Client: What is the target here, and what kind of binder is being built against it?

Consultant: The target is a carph-isopro domain-containing protein from Sphingomonas, and the sequence used may be just one domain of it. The binder is a minibinder of 94 residues that meets the target with two helices. Structures and outcomes alike are computed, not measured: a structure prediction model expects these effects, and real binding may not follow them.

Client: These are the two starting sequences.
Target: MTTFTDHSELIDALGGAAKVAAAPDVATLPVNVRAWAARNRIPPEYWPGVILLAVEKNLPVTAEWLMQTTPPRRRPAQEAQAA
Starting binder: MSEEEREALEEEDERLKAKLRAAVRKWRRAYRQLQRNRREARKEVRKEPDPEDRREIIKKYRRLRRILARDHRKEFNYFFKIAAEIFEIQAKLQ

The two are predicted to dock like this:
Amino acid sequence: MTTFTDHSELIDALGGAAKVAAAPDVATLPVNVRAWAARNRIPPEYWPGVILLAVEKNLPVTAEWLMQTTPPRRRPAQEAQAA
Amino acid sequence: MSEEEREALEEEDERLKAKLRAAVRKWRRAYRQLQRNRREARKEVRKEPDPEDRREIIKKYRRLRRILARDHRKEFNYFFKIAAEIFEIQAKLQ
């Protein structure tokens, strides 16, 4: 059973932005991870590194959960085509 | 659950985690190949003054990118398959 409902809460559960950024398989700046939390959106290119960290902490995170909890991306061209 | 059953699950968890770490590295390499393709395409297009030749360069890199994208998706799917197996084991160990 997960205790978090979105990407911001996942980052907190993993130990916060600095801890996530420092993970060897994420390897980015803490400011970037804080931006992910603020947007509630972890870029898919970082999902494997984040999931590896979650696995090491026994936090069950799946690709399906990440997809289901990612906010929709708004693009004018895509919205115009859907009409 | 018996002590032997728990130990077997813990051993499988450790084995799959090692496999997952290797899968992350394969996925990252595939991702970097996609990024390199995009960078190289932009460099080649920037150097070419003729619009017809620019179009041919774009076509060449797009074809390669389709192969690289397929390989990237394959590594991504494999990674998540292993992760799902680990979480099933961890649920049993709780």
């Amino acid at each position: 059973m997960t205790t978090f409902t979105d990407h911001s809460e996942l980052i907190d559960a993993l130990g916060g932005a600095a801890k996530v950024a420092a993970a060897p398989d994420v390897a980015t700046l803490p400011v970037n991870v804080r931006a992910w939390a603020a947007r509630n959106r972890i870029p898919p290119e970082y999902w494997p590194g984040v999931i590896l960290l979650a696995v090491e902490k026994n936090l069950p995170v799946t690709a399906e959960w990440l997809m289901q909890t990612t906010p929709p991306r708004r693009r004018p061209a895509q919205e115009a085509q859907a009409a | 659950m018996s002590e032997e059953e728990r130990e077997a699950l813990e051993e499988e968890d450790e084995r799959l985690k090692a496999k997952l770490r290797a899968a992350v590295r394969k996925w990252r390499r595939a991702y970097r190949q996609l990024q390199r393709n995009r960078r190289e395409a932009r460099k080649e297009v920037r150097k070419e003054p003729d619009p017809e030749d620019r179009r041919e360069i774009i076509k060449k890199y797009r074809r390669l990118r389709r192969i690289l994208a397929r390989d990237h998706r394959k590594e991504f799917n494999y990674f998540f398959k292993i992760a799902a197996e680990i979480f099933e084991i961890q649920a049993k160990l709780q």
What does the site look like?

Consultant: It is mostly greasy with an acidic edge. The target's Trp47, Pro48, Ile51, Leu52, Val55 and Ala63 form the greasy part, a loop from Asn58 to Thr62 borders it, and Asp25 and Glu45 supply negative charge. The binder's helix 1 lies across it with residues 17 to 31, and its helix 2 with residues 76 to 90. Each round is compared with the parent, meaning the best design so far.

Client: The first round puts histidine in place of Tyr31 and arginine in place of Gln90. Is that an upgrade over the parent for binding?

Consultant: Yes, it's a predicted upgrade, and both edits are carried forward. On helix 1, Tyr31 packs against the target's Glu45 and hydrogen-bonds to it; His31 keeps only the packing. Near the end of helix 2, Gln90 hydrogen-bonds to the target's Asn58. Arg90 does too, and adds a hydrogen bond to the backbone of Val55. Arginine's longer, charged side chain may be what helps, but the two edits aren't separated.

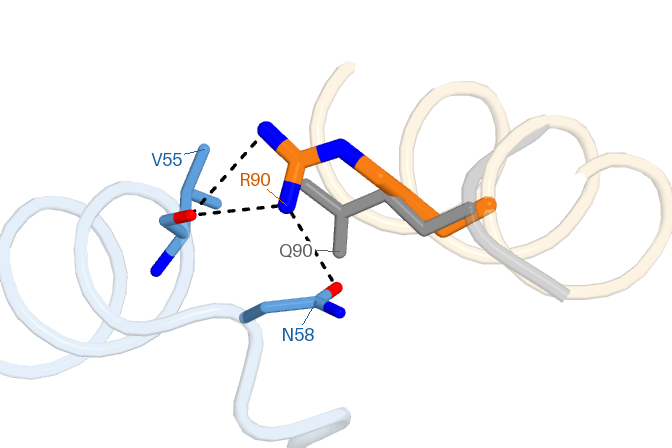
Arginine (orange) in place of Gln90 (gray) on the binder, with the target's Val55 and Asn58 in blue. Each close-up shows one of several predicted models, with close polar atoms joined by dashes; the discussion ignores those that don't recur across predictions.

Client: Next, isoleucine in place of Arg65 and lysine in place of Arg90. Does this tighten or loosen the modelled complex?

Consultant: It is predicted to loosen it, so the parent stays as it was. Lys90 still hydrogen-bonds to the target's Asn58 but loses the backbone of Val55. Position 65, also on helix 2, has no steady target contact before or after. Arg21 and Val24 each gain packing on Leu52, without rescuing the result. Lysine has fewer hydrogen-bonding groups than arginine, a likely reason, though Ile65 could contribute.

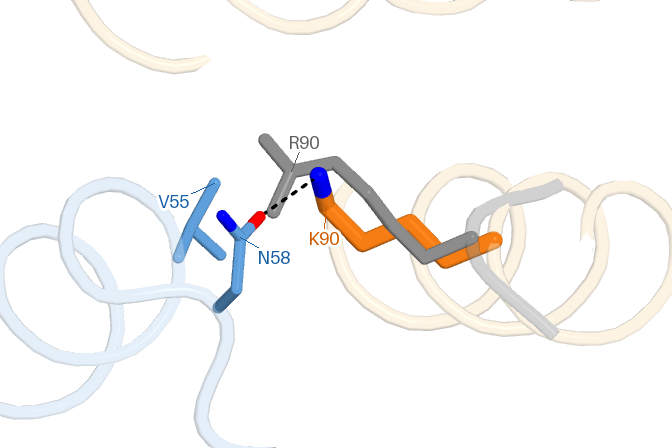
Lysine in place of Arg90, near the target's Val55 and Asn58.

Client: My supervisor wants this one checked: tyrosine in place of Phe80, valine in place of Ile86 and methionine in place of Phe87. Is it a better binder than the parent?

Consultant: No, it's predicted to be a much poorer binder, and the parent is kept. All three sit on helix 2. In the parent, Phe80 packs on the target's Trp47, Ile51 and Ala63, Ile86 on Val55, and Phe87 on Val55, Leu59 and Pro60. With the edits, the model no longer places the binder with confidence, so there are no new contacts to read. Methionine gives up an aromatic ring at 87, which may hurt, but the three edits can't be told apart.

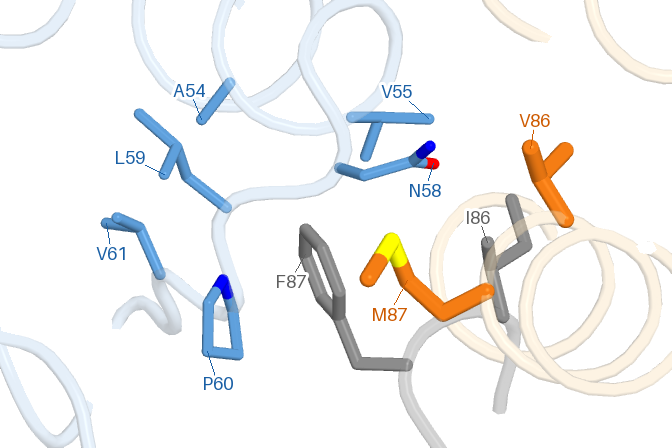
Methionine in place of Phe87 and valine in place of Ile86, near the target's Ala54, Val55, Asn58, Leu59, Pro60 and Val61.

Client: How would you characterise the binding outcome of lysine in place of Phe76?

Consultant: Strongly impaired binding, by prediction; the parent keeps Phe76. This helix 2 phenylalanine packs on the target's Pro48, and Lys76 finds no steady contact. Trp27 also loses Glu45 and Phe80 loses Trp47, while Val24 gains Pro48 and Leu52. With only one edit made, the drop belongs to it. The likely reason is that a charged chain suits this greasy patch badly.

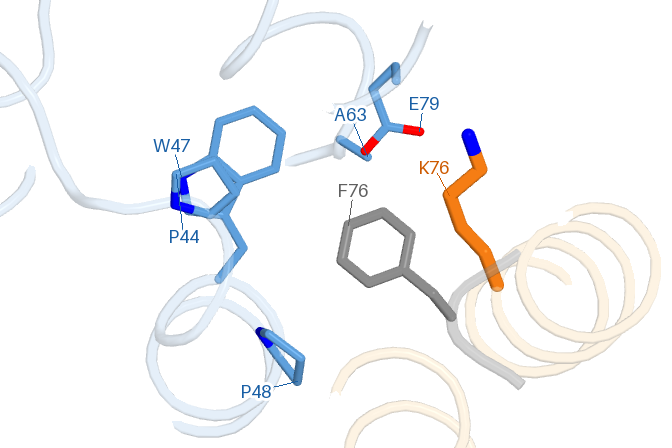
Lysine in place of Phe76, near the target's Pro44, Trp47, Pro48, Ala63 and Glu79.

Client: Is proline in place of Arg90 an upgrade over the parent?

Consultant: No, it's a predicted downgrade, and Arg90 stays. Both of its hydrogen bonds, to the target's Asn58 and to the backbone of Val55, disappear, and Pro90 makes no steady contact. Val24 gains packing on Pro48 and Leu52, which doesn't make up for it. Proline's side chain cannot hydrogen-bond, which probably accounts for the loss. This round tests position 90 alone.

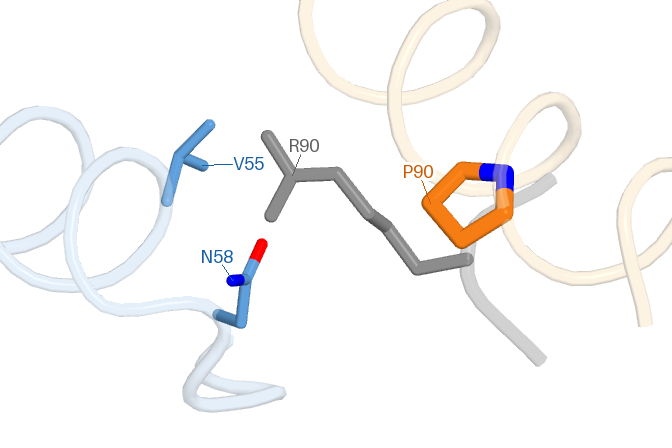
Proline in place of Arg90, near the target's Val55 and Asn58.

Client: Now leucine in place of Trp27 and glutamate in place of Arg90. Tighter or looser?

Consultant: Much looser, the model predicts, so neither edit is kept. Trp27, in the middle of helix 1's contact stretch, packs on the target's Glu45 and Pro48, and Arg90 makes its two hydrogen bonds. After the edits there is no trustworthy placement to inspect. Glutamate reverses the charge where arginine was making contacts, a plausible cause, but the share due to Leu27 is unknown.

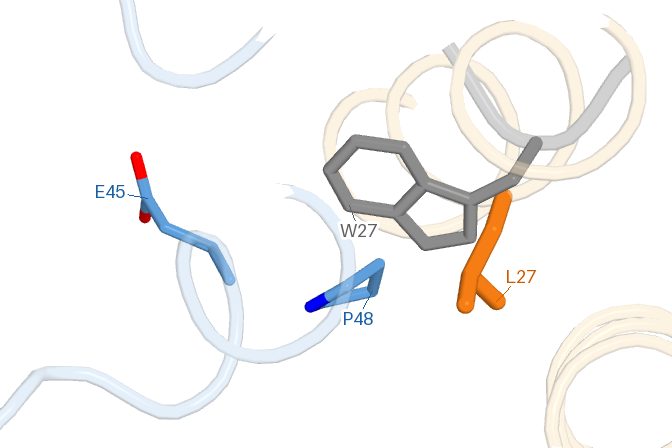
Leucine in place of Trp27, near the target's Glu45 and Pro48.

Client: Another for my supervisor: with tyrosine in place of Arg38 and tyrosine in place of Phe79, is the binder better than the parent?

Consultant: No, it's predicted to be a far poorer one, and the parent stands. Arg38, on helix 1, has no steady target contact. Phe79, on helix 2, packs on the target's Pro48 and Ile51. The edited binder isn't placed reliably, so its contacts can't be described. Tyrosine brings a polar hydroxyl to a greasy spot, which may be the trouble at 79, though Tyr38 isn't ruled out.

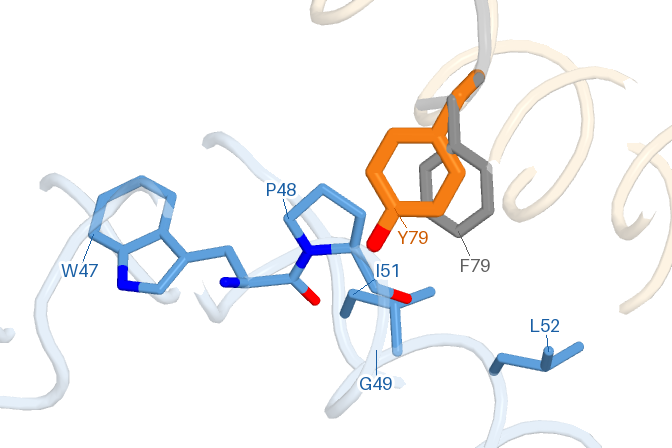
Tyrosine in place of Phe79, near the target's Trp47, Pro48, Gly49, Ile51 and Leu52.

Client: Characterise the outcome of glutamine in place of Arg65 with tyrosine in place of Phe79.

Consultant: Binding is again predicted to be strongly impaired, and the parent is unchanged. Arg65 makes no steady target contact, whereas Phe79 packs on Pro48 and Ile51. Once more the model offers no dependable placement. Tyr79 is common to both of these rounds, so the added hydroxyl draws more suspicion, but neither round tests it alone.

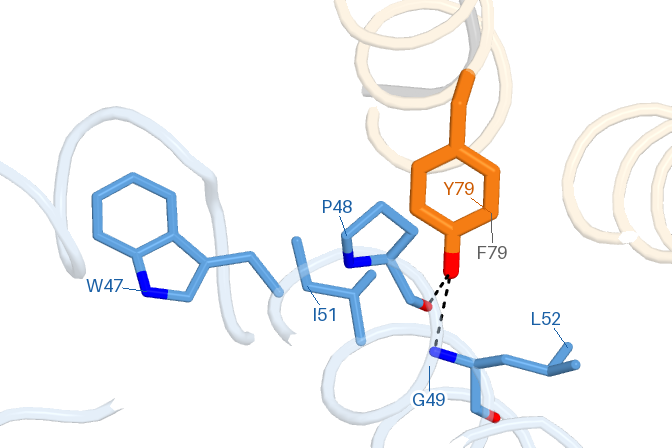
Tyrosine in place of Phe79, tried alongside glutamine at 65, near the target's Trp47, Pro48, Gly49, Ile51 and Leu52.

Client: Is glutamate in place of Arg65 with tryptophan in place of Phe80 an upgrade?

Consultant: No, it's a predicted downgrade, and both edits are dropped. Trp80 holds on to the target's Ile51 and Ala63 and gains Thr62, but loses Trp47. Glu65 touches nothing steadily. Elsewhere, Arg28 loses its salt bridge with Asp25, while Arg21 gains Leu52, Val24 gains Pro48 and Arg90 packs on Val55. With gains and losses so mixed, the contacts don't settle why it ranks lower.

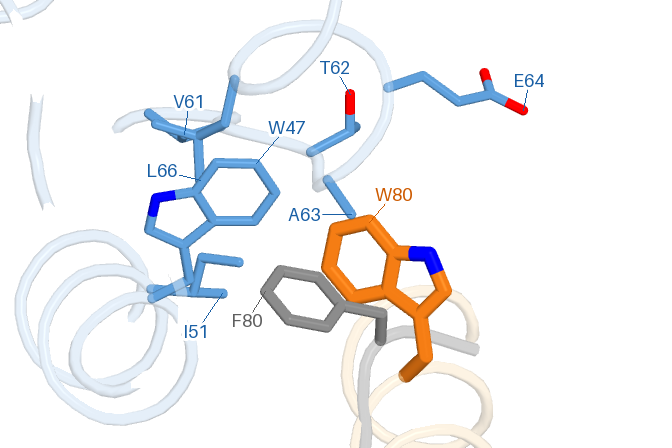
Tryptophan in place of Phe80, near the target's Trp47, Ile51, Val61, Thr62, Ala63, Glu64 and Leu66.

Client: Does methionine in place of Arg28 tighten or loosen the complex?

Consultant: It is predicted to loosen it, so Arg28 stays. On helix 1, Arg28 packs on the target's Asp25 and forms a salt bridge with it. Met28 makes only slight contact with Asp25 and Glu45. Arg21 gains Leu52, and Val24 gains Pro48 and Leu52, yet the design still ranks lower. Methionine has no charge to pair with an acid, the likely reason.

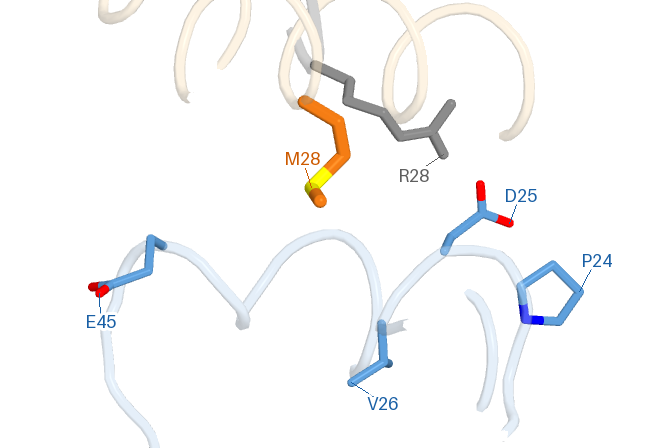
Methionine in place of Arg28, near the target's Pro24, Asp25, Val26 and Glu45.

Client: My supervisor asks about phenylalanine in place of Val24. Is that a better binder than the parent?

Consultant: Yes, it's predicted to be the better binder by a wide margin, and Phe24 joins the parent. Val24, on helix 1, packs only on the target's Asp25. Phe24 packs on Asp25, Pro48, Gly49 and Leu52, and Phe79 gains Leu52 as well. Arg28's salt bridge with Asp25 is lost, so the gain comes despite that. A large aromatic ring probably covers this greasy surface better than a small side chain, and no other edit shares the credit.

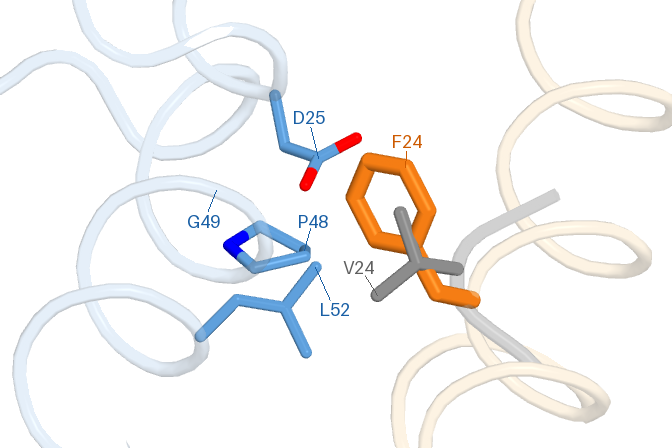
Phenylalanine in place of Val24, near the target's Asp25, Pro48, Gly49 and Leu52.

Client: Characterise the outcome of arginine in place of Lys43 and tryptophan in place of Phe87.

Consultant: Improved binding, by prediction, and both edits are carried forward. Phe87, on helix 2, packs on the target's Val55, Leu59 and Pro60. Trp87 keeps those, adds Ala54 and Asn58, and hydrogen-bonds to the backbone of Val61. Position 43 makes no steady contact either way. Tryptophan's larger ring, which can also hydrogen-bond, is the likelier source of the gain, though Arg43 isn't tested apart.

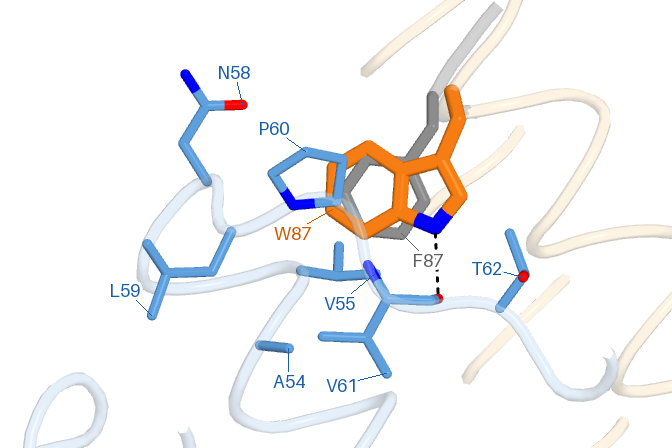
Tryptophan in place of Phe87, near the target's Ala54, Val55, Asn58, Leu59, Pro60, Val61 and Thr62.

Client: Next come three edits on the binder's helix 2: alanine in place of Glu56, histidine in place of Glu75 and alanine in place of Phe80. An upgrade?

Consultant: Yes, a predicted upgrade, and all three enter the parent. Phe80 packs on the target's Trp47, Pro48, Ile51 and Ala63, while Ala80 only grazes Ala63. Phe76 picks up packing on Ala63. The binder's positions 56 and 75 have no steady target contact before or after. The contacts don't explain the gain, since more packing is lost than won, and the three edits can't be ranked against each other.

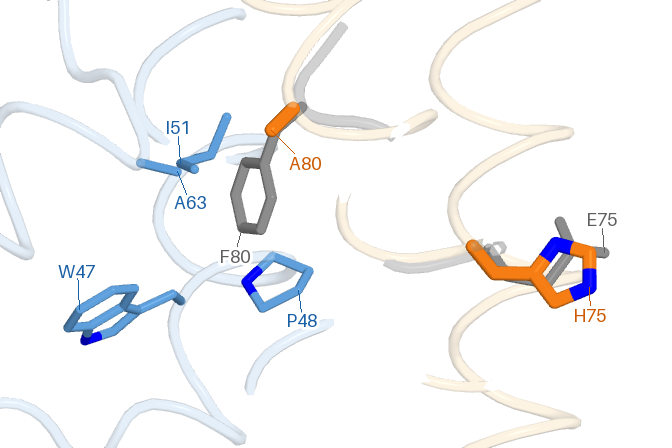
Alanine in place of Phe80 and histidine in place of Glu75, near the target's Trp47, Pro48, Ile51 and Ala63.

Client: With aspartate in place of Phe24 and tyrosine in place of Ala80, does the complex tighten or loosen?

Consultant: It loosens greatly in the prediction, and the parent keeps Phe24 and Ala80. Asp24 still packs on the target's Leu52 but loses Pro48 and sits close to Asp25. Tyr80 does pack on Trp47, Ile51 and Ala63, but His31 loses Glu45 and Phe76 loses Ala63. Two negative charges side by side should repel, a probable cause, though Tyr80 may share the blame.

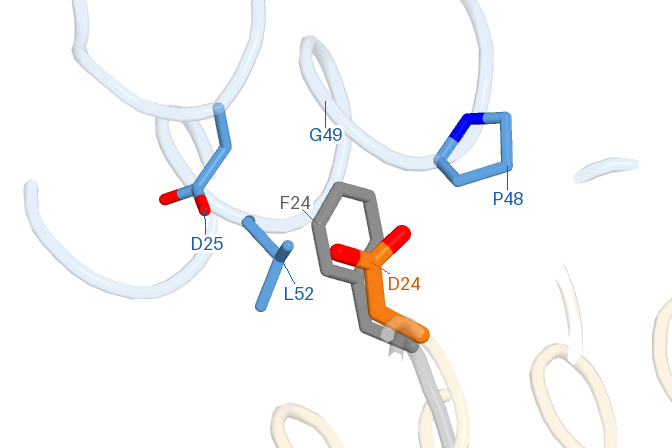
Aspartate in place of Phe24, near the target's Asp25, Pro48, Gly49 and Leu52.

Client: For my supervisor again: histidine in place of Trp27 and asparagine in place of Ile86. Better than the parent?

Consultant: No, it's predicted to be a much poorer binder, so both edits are dropped. His27 keeps the target's Pro48 but loses Glu45. Asn86 touches Val55 only lightly, just as Ile86 did. His31 loses Glu45, Phe79 loses Leu52 and Trp87 loses Ala54, while Phe24 gains Gly49 and Arg28 regains its salt bridge with Asp25. Polar asparagine beside greasy Val55 may cost something, but the edits aren't separated.

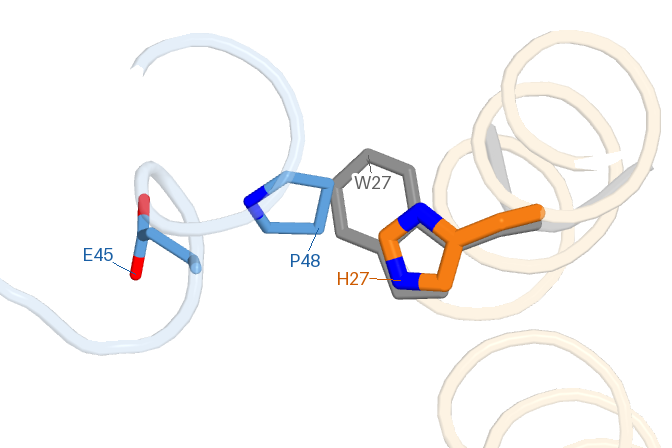
Histidine in place of Trp27, near the target's Glu45 and Pro48.

Client: Characterise tyrosine in place of Phe24 with leucine in place of Phe76.

Consultant: Impaired binding is predicted, and the parent stays. Tyr24 keeps the target's Asp25, Pro48 and Leu52 and adds a hydrogen bond to the backbone of Asp25. Leu76 makes only light contact with Pro48, where Phe76 packs on Trp47, Pro48 and Ala63. The smaller, non-aromatic leucine looks the likelier culprit, though the pair was tried only together.

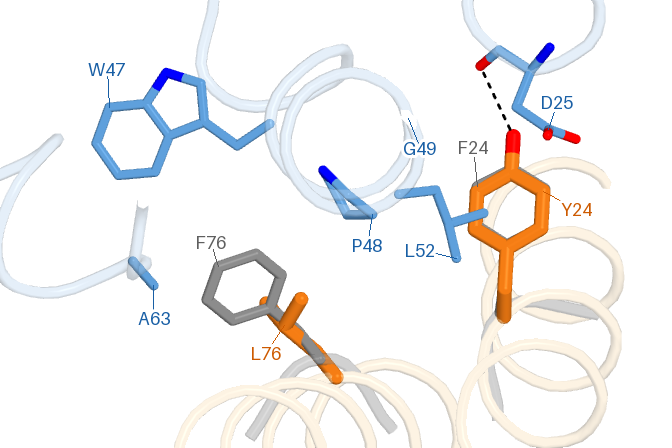
Tyrosine in place of Phe24 and leucine in place of Phe76, near the target's Asp25, Trp47, Pro48, Gly49, Leu52 and Ala63.

Client: Is glutamate in place of Trp27 with serine in place of Asp50 an upgrade?

Consultant: No, it's a sideways move in the prediction, and the parent is kept. Glu27 still packs on the target's Pro48 but loses Glu45. Phe24 gains Gly49, and Arg28 hydrogen-bonds to the backbone of Glu45. Position 50, in the loop between the helices, touches nothing steadily. The new contacts may offset the cost of placing an acid near Glu45.

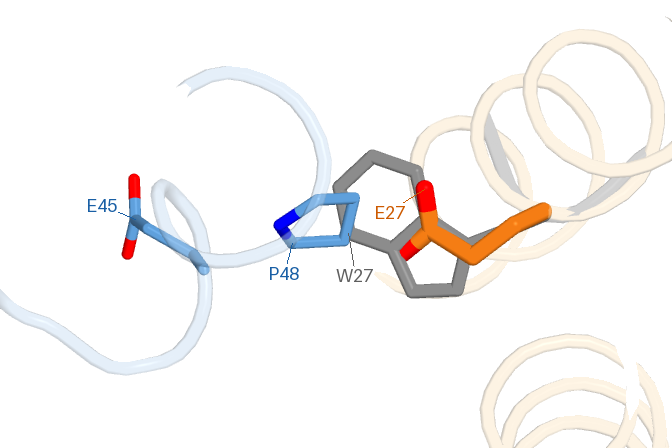
Glutamate in place of Trp27, near the target's Glu45 and Pro48.

Client: And lysine in place of Ala18 with alanine in place of Arg62: tighter or looser?

Consultant: Neither; the modelled complex is predicted to hold about equally well, and the parent doesn't change. Position 18 is on helix 1 and 62 on helix 2, and neither has a steady target contact before or after. That probably explains the flat result.

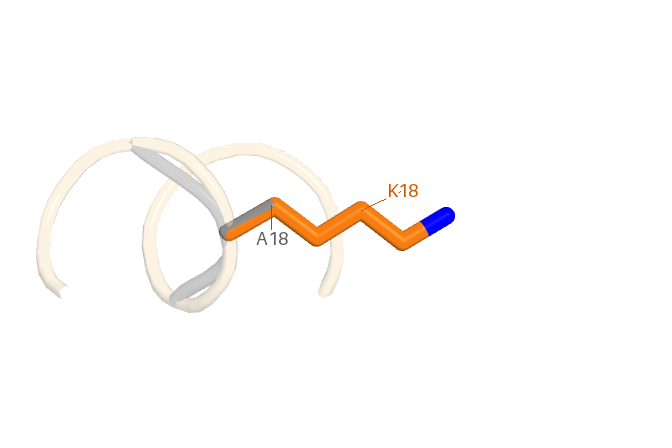
Lysine in place of Ala18, with no target residue close enough to be drawn.

Client: My supervisor also asks about valine in place of Ala41 and arginine in place of Lys59. Is that the better binder?

Consultant: No, the two are predicted to be on par, and the parent stays. Position 41 is on helix 1 and 59 on helix 2, both without steady target contact in either version. Small changes in size away from the interface would be expected to matter little.

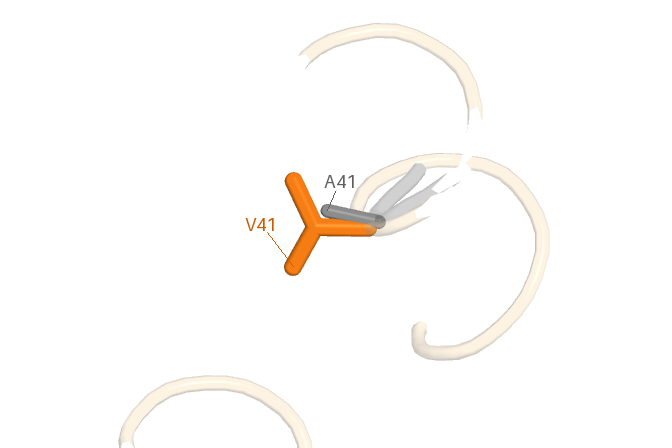
Valine in place of Ala41, with no target residue close enough to be drawn.

Client: That covers every round. Which design comes out best?

Consultant: The parent formed when Ala56, His75 and Ala80 came in. It also carries Phe24, His31, Arg43, Trp87 and Arg90, and is predicted to bind far better than the start.
Best design: MSEEEREALEEEDERLKAKLRAAFRKWRRAHRQLQRNRREARREVRKEPDPEDRRAIIKKYRRLRRILARDHRKHFNYFAKIAAEIWEIRAKLQ

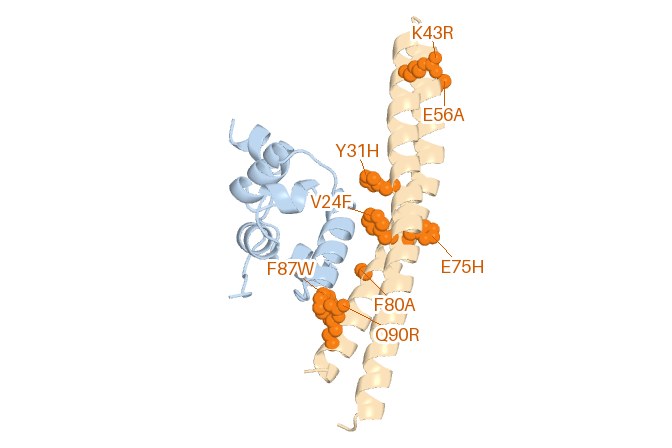
The whole complex, target pale blue and binder pale orange, with side chains that differ from the start as orange spheres.

Client: So what does this target want from a binder?

Consultant: The predictions favor large aromatics over the greasy patch. On helix 1, position 24 wants phenylalanine: it clearly beats valine, while aspartate fails in a pair. On helix 2, position 76 wants phenylalanine: lysine alone is far worse, and leucine loses in a pair. Position 79 seems to want phenylalanine too, as both pairs with tyrosine fail. Position 87 favors tryptophan, whose gain came alongside a distant edit.

Bigger isn't always better, though. Alanine at 80 sits in the best design, while tryptophan and tyrosine there appear only in losing combinations.

For polar contacts, position 90 favors arginine, which reaches Asn58 and the backbone of Val55; proline alone is worse, and lysine and glutamate lose in pairs. At 28, arginine beats methionine beside Asp25, though that was tested before Phe24 arrived. Position 27 is less strict: glutamate, paired with a loop edit, matches tryptophan, while leucine and histidine appear only in failing pairs.

What to avoid is charge against the greasy patch at 76 and, probably, an acid at 24 facing Asp25. Edits at 18, 41, 59 and 62, away from the interface, are predicted to change little.